The site considered here, on the bacterial addiction module toxin RelE, posed a mixed chemical problem: a binder had to cover exposed leucine and isoleucine side chains while accommodating the charged arginines beside them. A nanobody against it was varied by amino acid swaps, and each candidate was compared with the incumbent, the best design up to that point. All structures and effects on binding came from computation rather than experiment.

Target sequence: MAKKYVVVITPSAQKDLNEIKSYFTNVLKTSSNSVFEKFLEQVRILKNHPFTYSVHQDPLLKLIGYRVIPIDNYLMFYVVRGNVVQIHRVLYAKRNYMLLLGFEK

Starting nanobody: EVQLVESGGGVVQPGGSLRLSCAASGSTFGFDFIAWYRQAPGKQRELVALIDAEGYANSADSVKGRFTISRVNAKDTVYLQMNSLRPEDTALYYCYMVLIRGSRVTQYWGQGTLVTVSS

Structure prediction before any mutation:
């Protein structure tokens, strides 16, 4: 039988998603529906195939166990903890990527 | 602004134990990650241990089984319990914190606390 995982969205990830919706509405003046549909599709895939993406190579993210899924201009960070997949963050890929990963230390 | 204050460093003999603490001031918001780094003289700073906002803790391979990071739920205080200390653990130990709010990523470093392991 295929193993099935429980996918949870952490409070931090929910806040990220809310801020993305607000950005589309208030700054871009467009709908975020396409991005959110892609996000939900990834959640569906993670229920059965959480290891499709490998753990990130950055030492800090690797020690946490973060795996990263690109969704348009966003990166979705998640970990697998037993049979639970925790979605921790959904962050804009182009901005702050270098600082987040510590490349400019 | 947030300031990190480390304490608990000192001189200890091989096989001994120390507990370092890192207290964050200036914010009531939680961190996204807190980590301990160390830097021995003439060496590169290296990651030692981390704890995330969900309470997951892990230690680097070089100290796994000997060093444990933990936090106090009611405070932004994080501890590094160091057991079975070796001379090669001698270093300046730094607390490091990352806050990610919207598009802003902010990193904070403490000033460091010295750990010396010698007979």
């Amino acid at each position: 039988m295929a193993k099935k995982y429980v996918v949870v969205i952490t409070p931090s990830a929910q806040k990220d998603l809310n801020e993305i919706k607000s950005y589309f509405t208030n700054v871009l003046k467009t709908s975020s529906n396409s991005v959110f549909e892609k996000f939900l599709e990834q959640v569906r895939i993670l229920k059965n195939h959480p290891f499709t993406y490998s753990v990130h190579q950055d030492p800090l993210l690797k020690l946490i166990g973060y795996r990263v899924i690109p969704i348009d201009n966003y990166l979705m960070f998640y970990v697998v903890r037993g049979n639970v997949v925790q979605i921790h963050r959904v962050l804009y890929a182009k901005r702050n990527y270098m600082l987040l990963l510590g490349f400019e230390k | 602004e947030v300031q990190l204050v480390e304490s608990g460093g000192g001189v200890v003999q091989p096989g001994g134990s120390l507990r370092l603490s890192c207290a964050a001031s200036g914010s009531t918001f939680g961190f996204d990650f807190i980590a301990w780094y160390r830097q021995a003289p003439g060496k590169q700073r290296e990651l030692v241990a981390l704890i995330d906002a969900e309470g997951y803790a892990n230690s680097a391979d070089s100290v796994k089984g000997r060093f444990t990071i933990s936090r106090v739920n009611a405070k932004d205080t994080v501890y590094l319990q160091m057991n079975s200390l070796r001379p090669e653990d001698t270093a300046l130990y730094y607390c490091y914190m990352v806050l990610i709010r919207g598009s802003r990523v902010t990193q904070y470093w403490g000033q460091g606390t010295l750990v010396t392991v010698s007979s």

Residues were numbered sequentially along each chain, not by an antibody scheme. In the starting model, the binder's framework Leu47, CDR1 Phe33 and CDR2 Leu50, Tyr56 and Asn58 gathered around the target's Leu60, Leu63 and Ile64. Ile100 and Val105 of the binder's CDR3 met a second apolar patch, formed by target Leu91, Leu99 and Leu100, while binder Asp32 paired with target Arg89.

## Candidate 1

The CDR2 swap p.Glu54Gln was predicted to be deleterious. Glutamate had rested against target Thr10, and no reliable pose emerged for the variant. Because glutamine keeps the shape but removes the charge, the carboxylate may have mattered, although the threonine contact did not explain why.

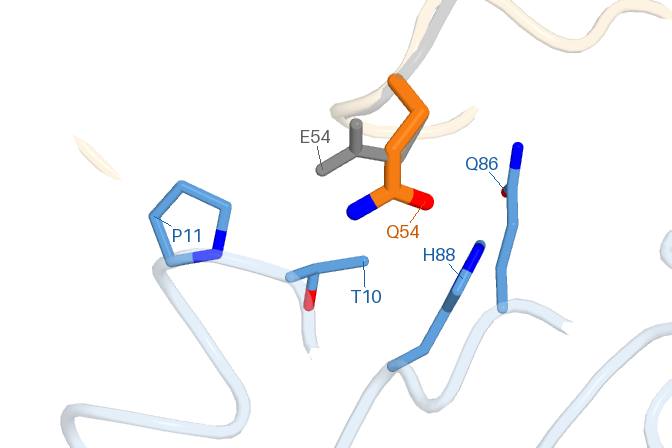
The p.Glu54Gln swap is overlaid on the incumbent's pose, with the old side chain gray, the new one orange, and target Thr10, Pro11, Gln86 and His88 blue. Only one of the repeated predictions is pictured each time, with dashes for its possible hydrogen bonds; some don't hold up in repeat predictions, and the text doesn't count them.

## Candidate 2

With p.Leu50Phe/p.Asp52Glu/p.Ser59His/p.Arg101Ser, the modelled interface deteriorated sharply. Binder Leu50 had nestled among target Leu60, Leu63 and Ile64, where a rigid ring might crowd its neighbours. Removing CDR3 Arg101 from beside the like-charged target Lys15 could have eased repulsion, but the variant's placement was uncertain and the effects were inseparable.

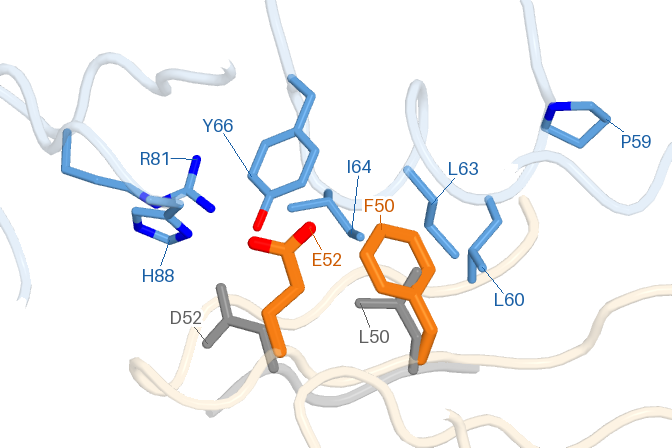
The swaps p.Leu50Phe/p.Asp52Glu are laid onto the incumbent's pose near target Leu60, Leu63, Ile64 and Arg81.

## Candidate 3

Combining p.Leu50Phe/p.Ile100Asn/p.Arg101Tyr/p.Ser103Glu gave a much poorer predicted binder. Besides enlarging binder Leu50 again, it put a polar amide where binder Ile100 had lain against target Arg89, Leu91 and Leu100. Both apolar patches may have been disturbed, though no dependable structure showed this.

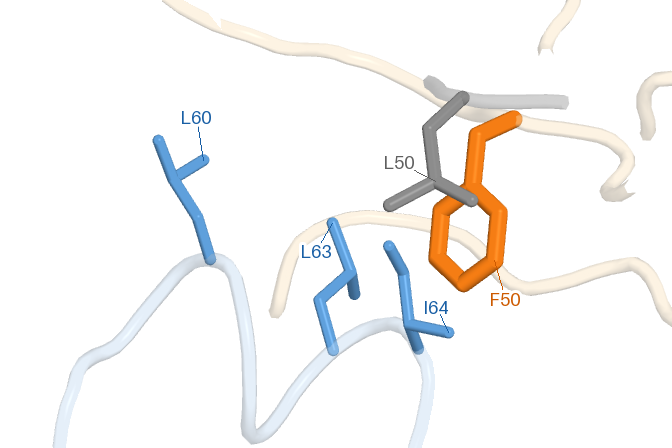
The p.Leu50Phe swap is shown with target Leu60, Leu63 and Ile64.

## Candidate 4

The variant p.Phe31Leu/p.Asp32Asn/p.Ala57Pro/p.Gln107Arg was expected to be a far weaker binder. Of the replaced residues, only Asp32 had touched the target steadily, through a salt bridge to Arg89 that neutral asparagine cannot reproduce. Proline might also have strained CDR2, but the new contacts were unresolved.

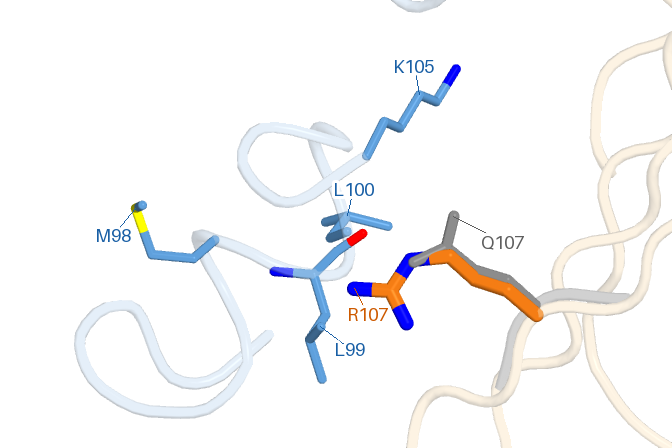
The p.Gln107Arg swap is superimposed on the incumbent's pose beside target Met98, Leu99, Leu100 and Lys105.

## Candidate 5

On its own, p.Leu50Ser was predicted to be strongly deleterious. The variant could not be placed reliably, but a small hydroxyl side chain would presumably leave target Leu60, Leu63 and Ile64 without the hydrophobic cover that this CDR2 leucine had supplied.

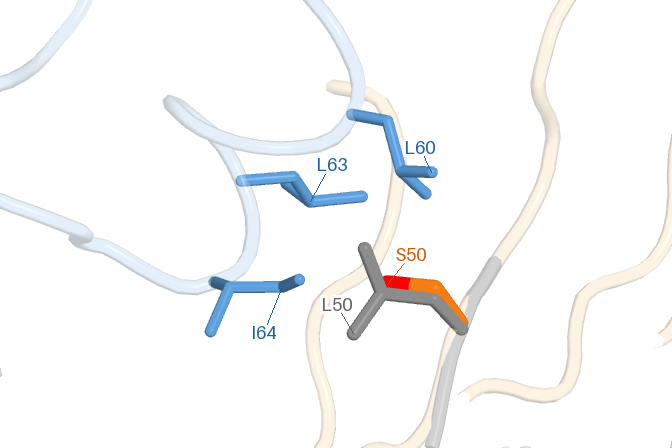
The p.Leu50Ser swap is set in the incumbent's pose with target Leu60, Leu63 and Ile64.

## Candidate 6

In CDR3, p.Ile100Tyr produced a poorer predicted binder. Isoleucine had contacted target Arg89, Leu91 and Leu100, and its backbone had hydrogen-bonded to that arginine. Tyrosine's contacts were uncertain; its flat ring may have fitted this surface less well than a branched chain.

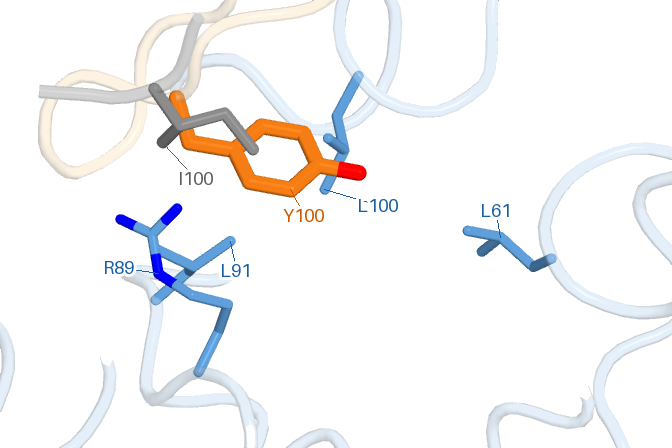
The p.Ile100Tyr swap is overlaid on the incumbent's pose among target Leu61, Arg89, Leu91 and Leu100.

## Candidate 7

The modelled interface deteriorated greatly with p.Ile100Val. Valine is only one carbon shorter, yet no convincing pose remained. Together with the milder loss for tyrosine, this suggested that the position needed enough reach toward target Leu91 and Leu100 as well as a suitable shape.

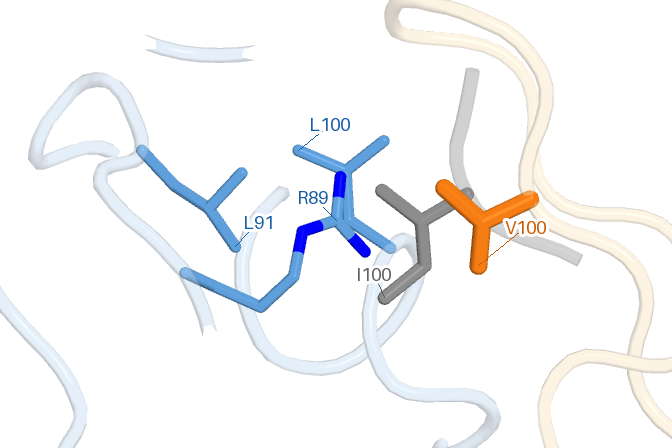
Target Arg89, Leu91 and Leu100 are drawn with the p.Ile100Val swap.

## Candidate 8

The set p.Asp32Phe/p.Tyr96Glu/p.Ile100Gln/p.Arg101Phe was expected to make a weaker binder. It removed the acidic partner of target Arg89 and made binder position 100 polar, while binder Tyr96 had only grazed target Leu60. With no trustworthy pose, it was unclear why so much change cost less than valine alone.

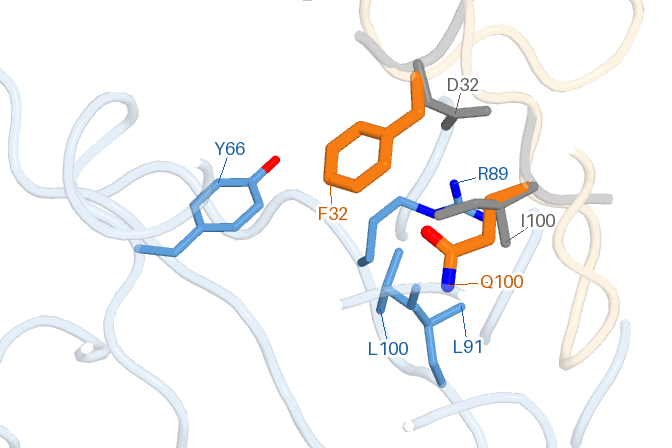
The swaps p.Asp32Phe/p.Ile100Gln are laid onto the incumbent's pose beside target Tyr66, Arg89, Leu91 and Leu100.

## Candidate 9

The CDR2 swap p.Ser59Ile yielded a much poorer predicted binder. Serine had merely brushed target Leu63, and the isoleucine variant had no well-defined placement. So marginal a contact did not account for the size of the loss.

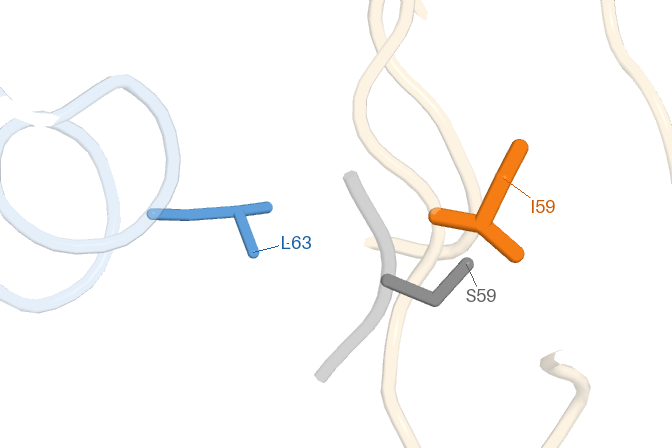
The p.Ser59Ile swap appears with target Leu63.

## Candidate 10

Shortening a CDR2 side chain through p.Glu54Asp was predicted to be highly deleterious. Aspartate kept the charge but may have fallen short of target Thr10; its position could not be established. Since glutamine had also lost ground, neither charge nor length alone appeared to substitute for glutamate.

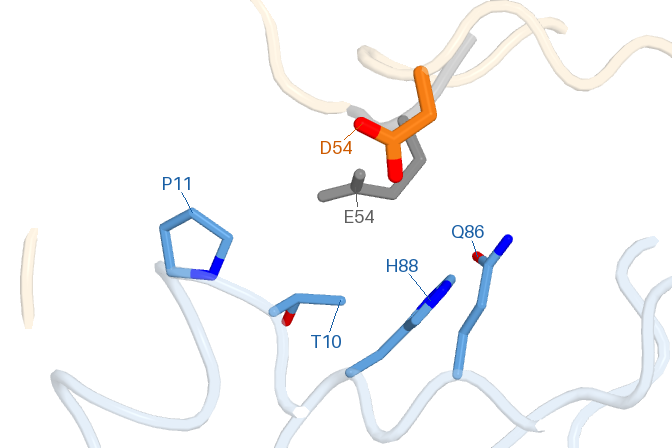
The p.Glu54Asp swap is shown with target Thr10, Pro11, Gln86 and His88.

## Candidate 11

After p.Ile100Glu/p.Gly102Asn/p.Ser103His/p.Val105Phe, the modelled interface deteriorated severely. These CDR3 swaps introduced a charge where isoleucine had met target Leu91, and a ring where valine had met target Leu99 and Leu100. Either could have been costly, as could losing a flexible glycine, but the bound arrangement was undetermined.

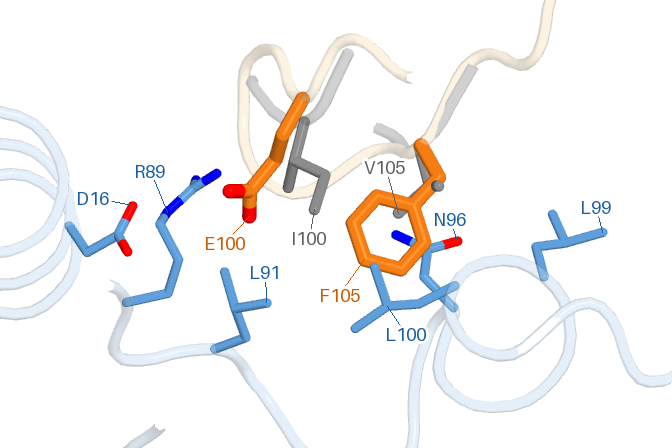
The swaps p.Ile100Glu/p.Val105Phe are superimposed on the incumbent's pose near target Arg89, Leu91, Leu99 and Leu100.

## Candidate 12

With p.Tyr56Gln, the nanobody was expected to be a much weaker binder. The CDR2 tyrosine had leaned on target Ile64 and Arg81. Glutamine could not be located with confidence, and it probably offered too little apolar surface for the isoleucine and the arginine's aliphatic stem.

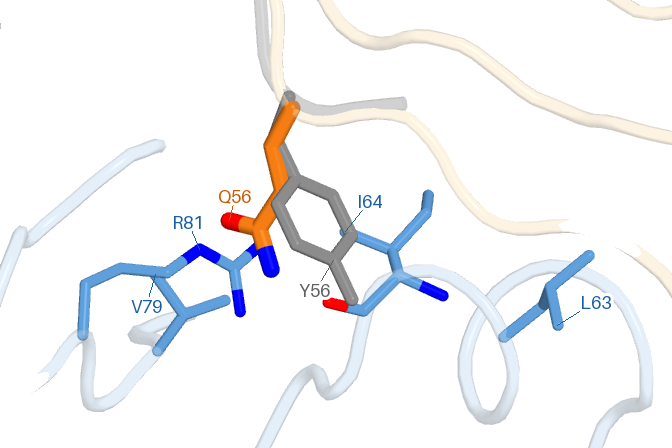
The p.Tyr56Gln swap is set in the incumbent's pose beside target Leu63, Ile64, Val79 and Arg81.

## Candidate 13

The CDR3 swap p.Ser103Glu was predicted to be markedly deleterious. Serine had made no persistent contact with the target, and the variant gave no reliable pose, so the contacts left this result unexplained.

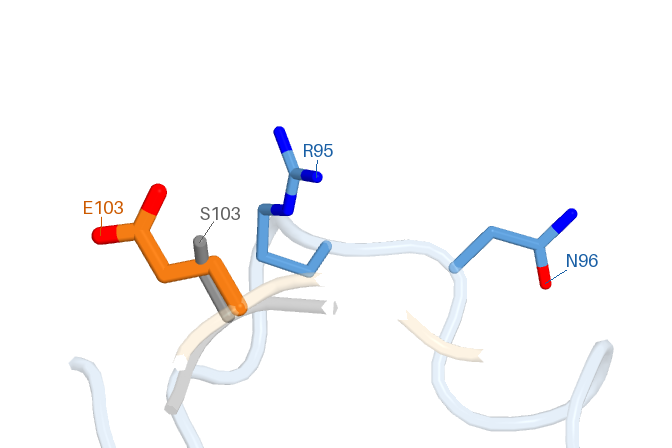
Target Arg95 and Asn96 are drawn with the p.Ser103Glu swap.

## Candidate 14

The combination p.Asp52Asn/p.Tyr56Phe/p.Tyr96Trp/p.Ile100Tyr was a far poorer predicted binder. It included the tyrosine at binder position 100 that had been unfavourable alone, and it removed a charge and a hydroxyl near target Arg81. Those losses may have added to the penalty, although the new geometry was uncertain.

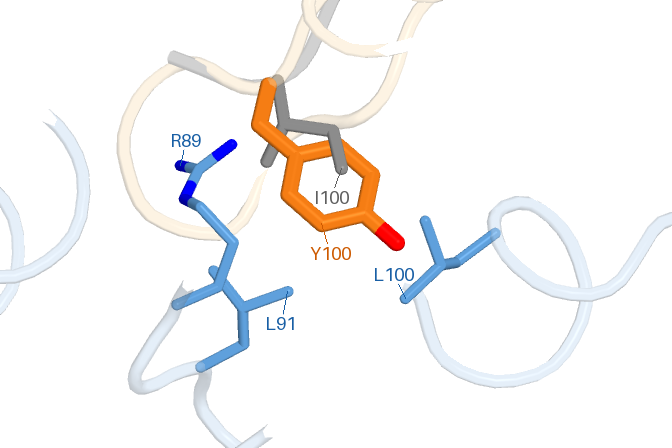
The p.Ile100Tyr swap is overlaid on the incumbent's pose with target Arg89, Leu91 and Leu100.

## Candidate 15

Under p.Asp32Glu/p.Tyr56Phe/p.Asn58Arg/p.Gly102Asn, the modelled interface deteriorated steeply. Binder Asn58 had touched target Leu63 and hydrogen-bonded to its backbone, an arrangement that a long arginine might not preserve. Lengthening binder Asp32 could likewise have misaligned its salt bridge, but no secure pose was available to check either idea.

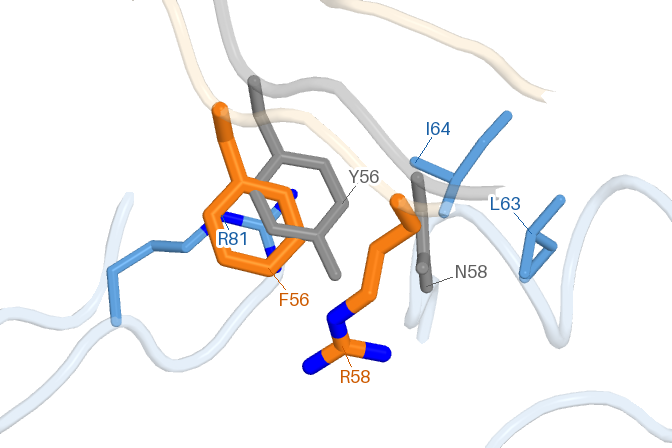
The swaps p.Tyr56Phe/p.Asn58Arg appear with target Leu63, Ile64 and Arg81.

## Candidate 16

With p.Tyr56Leu, the nanobody was expected to be a stronger binder, and it became the incumbent. Leucine kept the contacts with target Ile64 and Arg81 and added Tyr66, Val79 and His88. Nearby, binder Asp52 settled against target Ile64 and hydrogen-bonded to Tyr66 and His88. In exchange, binder Phe33 left target Ile64, binder Leu50 left target Leu63, and the backbone bond from binder Ile100 to target Arg89 disappeared. Given the result with glutamine, a compact apolar side chain seemed to suit this surface, perhaps by letting CDR2 sit closer.

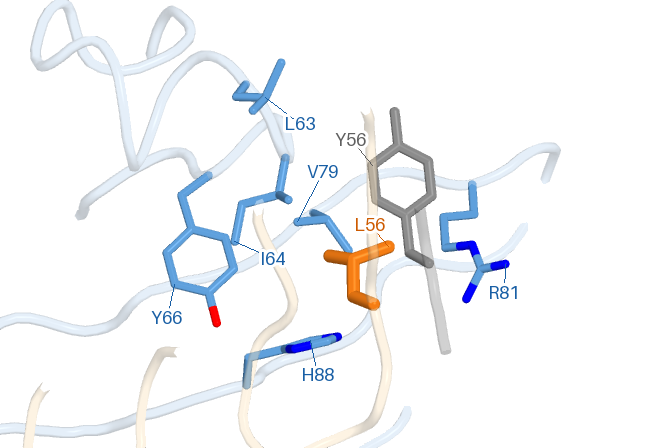
The p.Tyr56Leu swap is shown among target Ile64, Tyr66, Val79, Arg81 and His88.

## Candidate 17

Applied to the new incumbent, p.Glu54Tyr/p.Leu56Tyr/p.Gly102Arg/p.Arg104Ile was predicted to be beneficial, and all four swaps were carried forward. In the previous model, binder Glu54 had lain against target Thr10, Ser12 and His88, hydrogen-bonding to the serine's backbone and side chain. Tyrosine kept those bonds and traded packing on Ser12 for Pro11, a plausible partner for an aromatic ring.

Restoring binder Tyr56 narrowed that position's contacts to target Ile64 and Arg81 again, and binder Phe33 and Leu50 regained their lost packing. Binder Asp52 exchanged its recent contacts for a salt bridge with target Arg81. In CDR3, where neither replaced residue had held a steady contact, Arg102 skimmed target Glu19 and Arg95, and Ile104 just reached the latter. Tyr54 was the most engaged of the new side chains, but no candidate isolated its contribution.

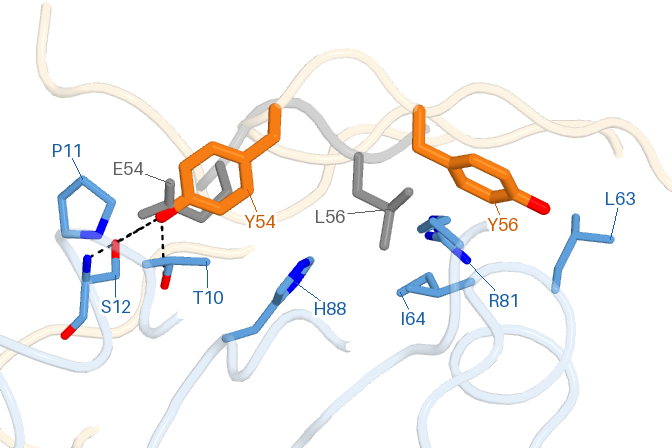
The swaps p.Glu54Tyr/p.Leu56Tyr are drawn with target Thr10, Pro11, Ser12, Ile64, Arg81 and His88.

## Candidate 18

At the base of CDR3, p.Tyr96Trp gave a poorer predicted binder and was not retained. Tyrosine had scarcely reached target Leu60 and Phe103, whereas tryptophan packed against Leu60, and binder Val105 gained contact with target Leu100. The added packing did not explain the loss, and showed that more contact need not mean a better prediction.

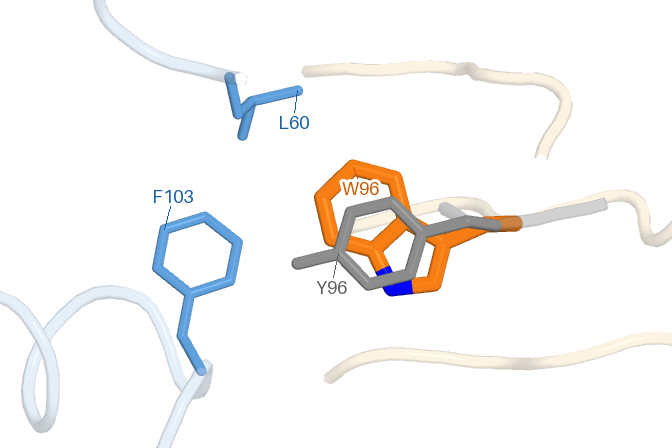
The p.Tyr96Trp swap appears beside target Leu60 and Phe103.

## The resulting design and the site's preferences

Candidate 17 was the best design overall, with this sequence: EVQLVESGGGVVQPGGSLRLSCAASGSTFGFDFIAWYRQAPGKQRELVALIDAYGYANSADSVKGRFTISRVNAKDTVYLQMNSLRPEDTALYYCYMVLIRRSIVTQYWGQGTLVTVSS

It differed from the start by p.Glu54Tyr/p.Gly102Arg/p.Arg104Ile and was expected to be a much stronger binder, although its interface was modelled with only moderate confidence.

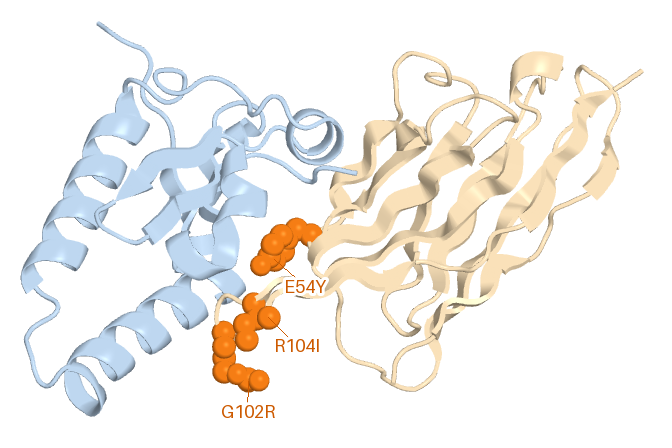
The whole final complex is shown with the target pale blue, the binder pale orange, and the side chains from p.Glu54Tyr/p.Gly102Arg/p.Arg104Ile as orange spheres.

The predictions favoured well-fitted apolar cover on both hydrophobic patches. Binder Phe33, Leu47 and Leu50 covered the target helix bearing Leu60, Leu63 and Ile64, while binder Ile100 and Val105 met target Leu91 and Leu99. In the binder, position 50 preferred leucine to serine, and position 100 preferred isoleucine to valine or tyrosine. Position 56 accepted leucine or tyrosine, with leucine ahead in the only direct comparison.

The favoured design also supplied polar partners around these patches. Binder Asp32 and Asp52 paired with target Arg89 and Arg81, and binder Tyr54, Asn58 and Ser103 hydrogen-bonded to the target backbone at Ser12, Leu63 and Tyr92, respectively. Several of these binder residues were changed only in combination, so their individual worth remained an inference. What the predictions argued against, in the binder, was replacing apolar contacts with serine or glutamine, shortening the side chains at 54 or 100, and introducing isoleucine at 59, tryptophan at 96 or glutamate at 103, even though those last positions had appeared little engaged.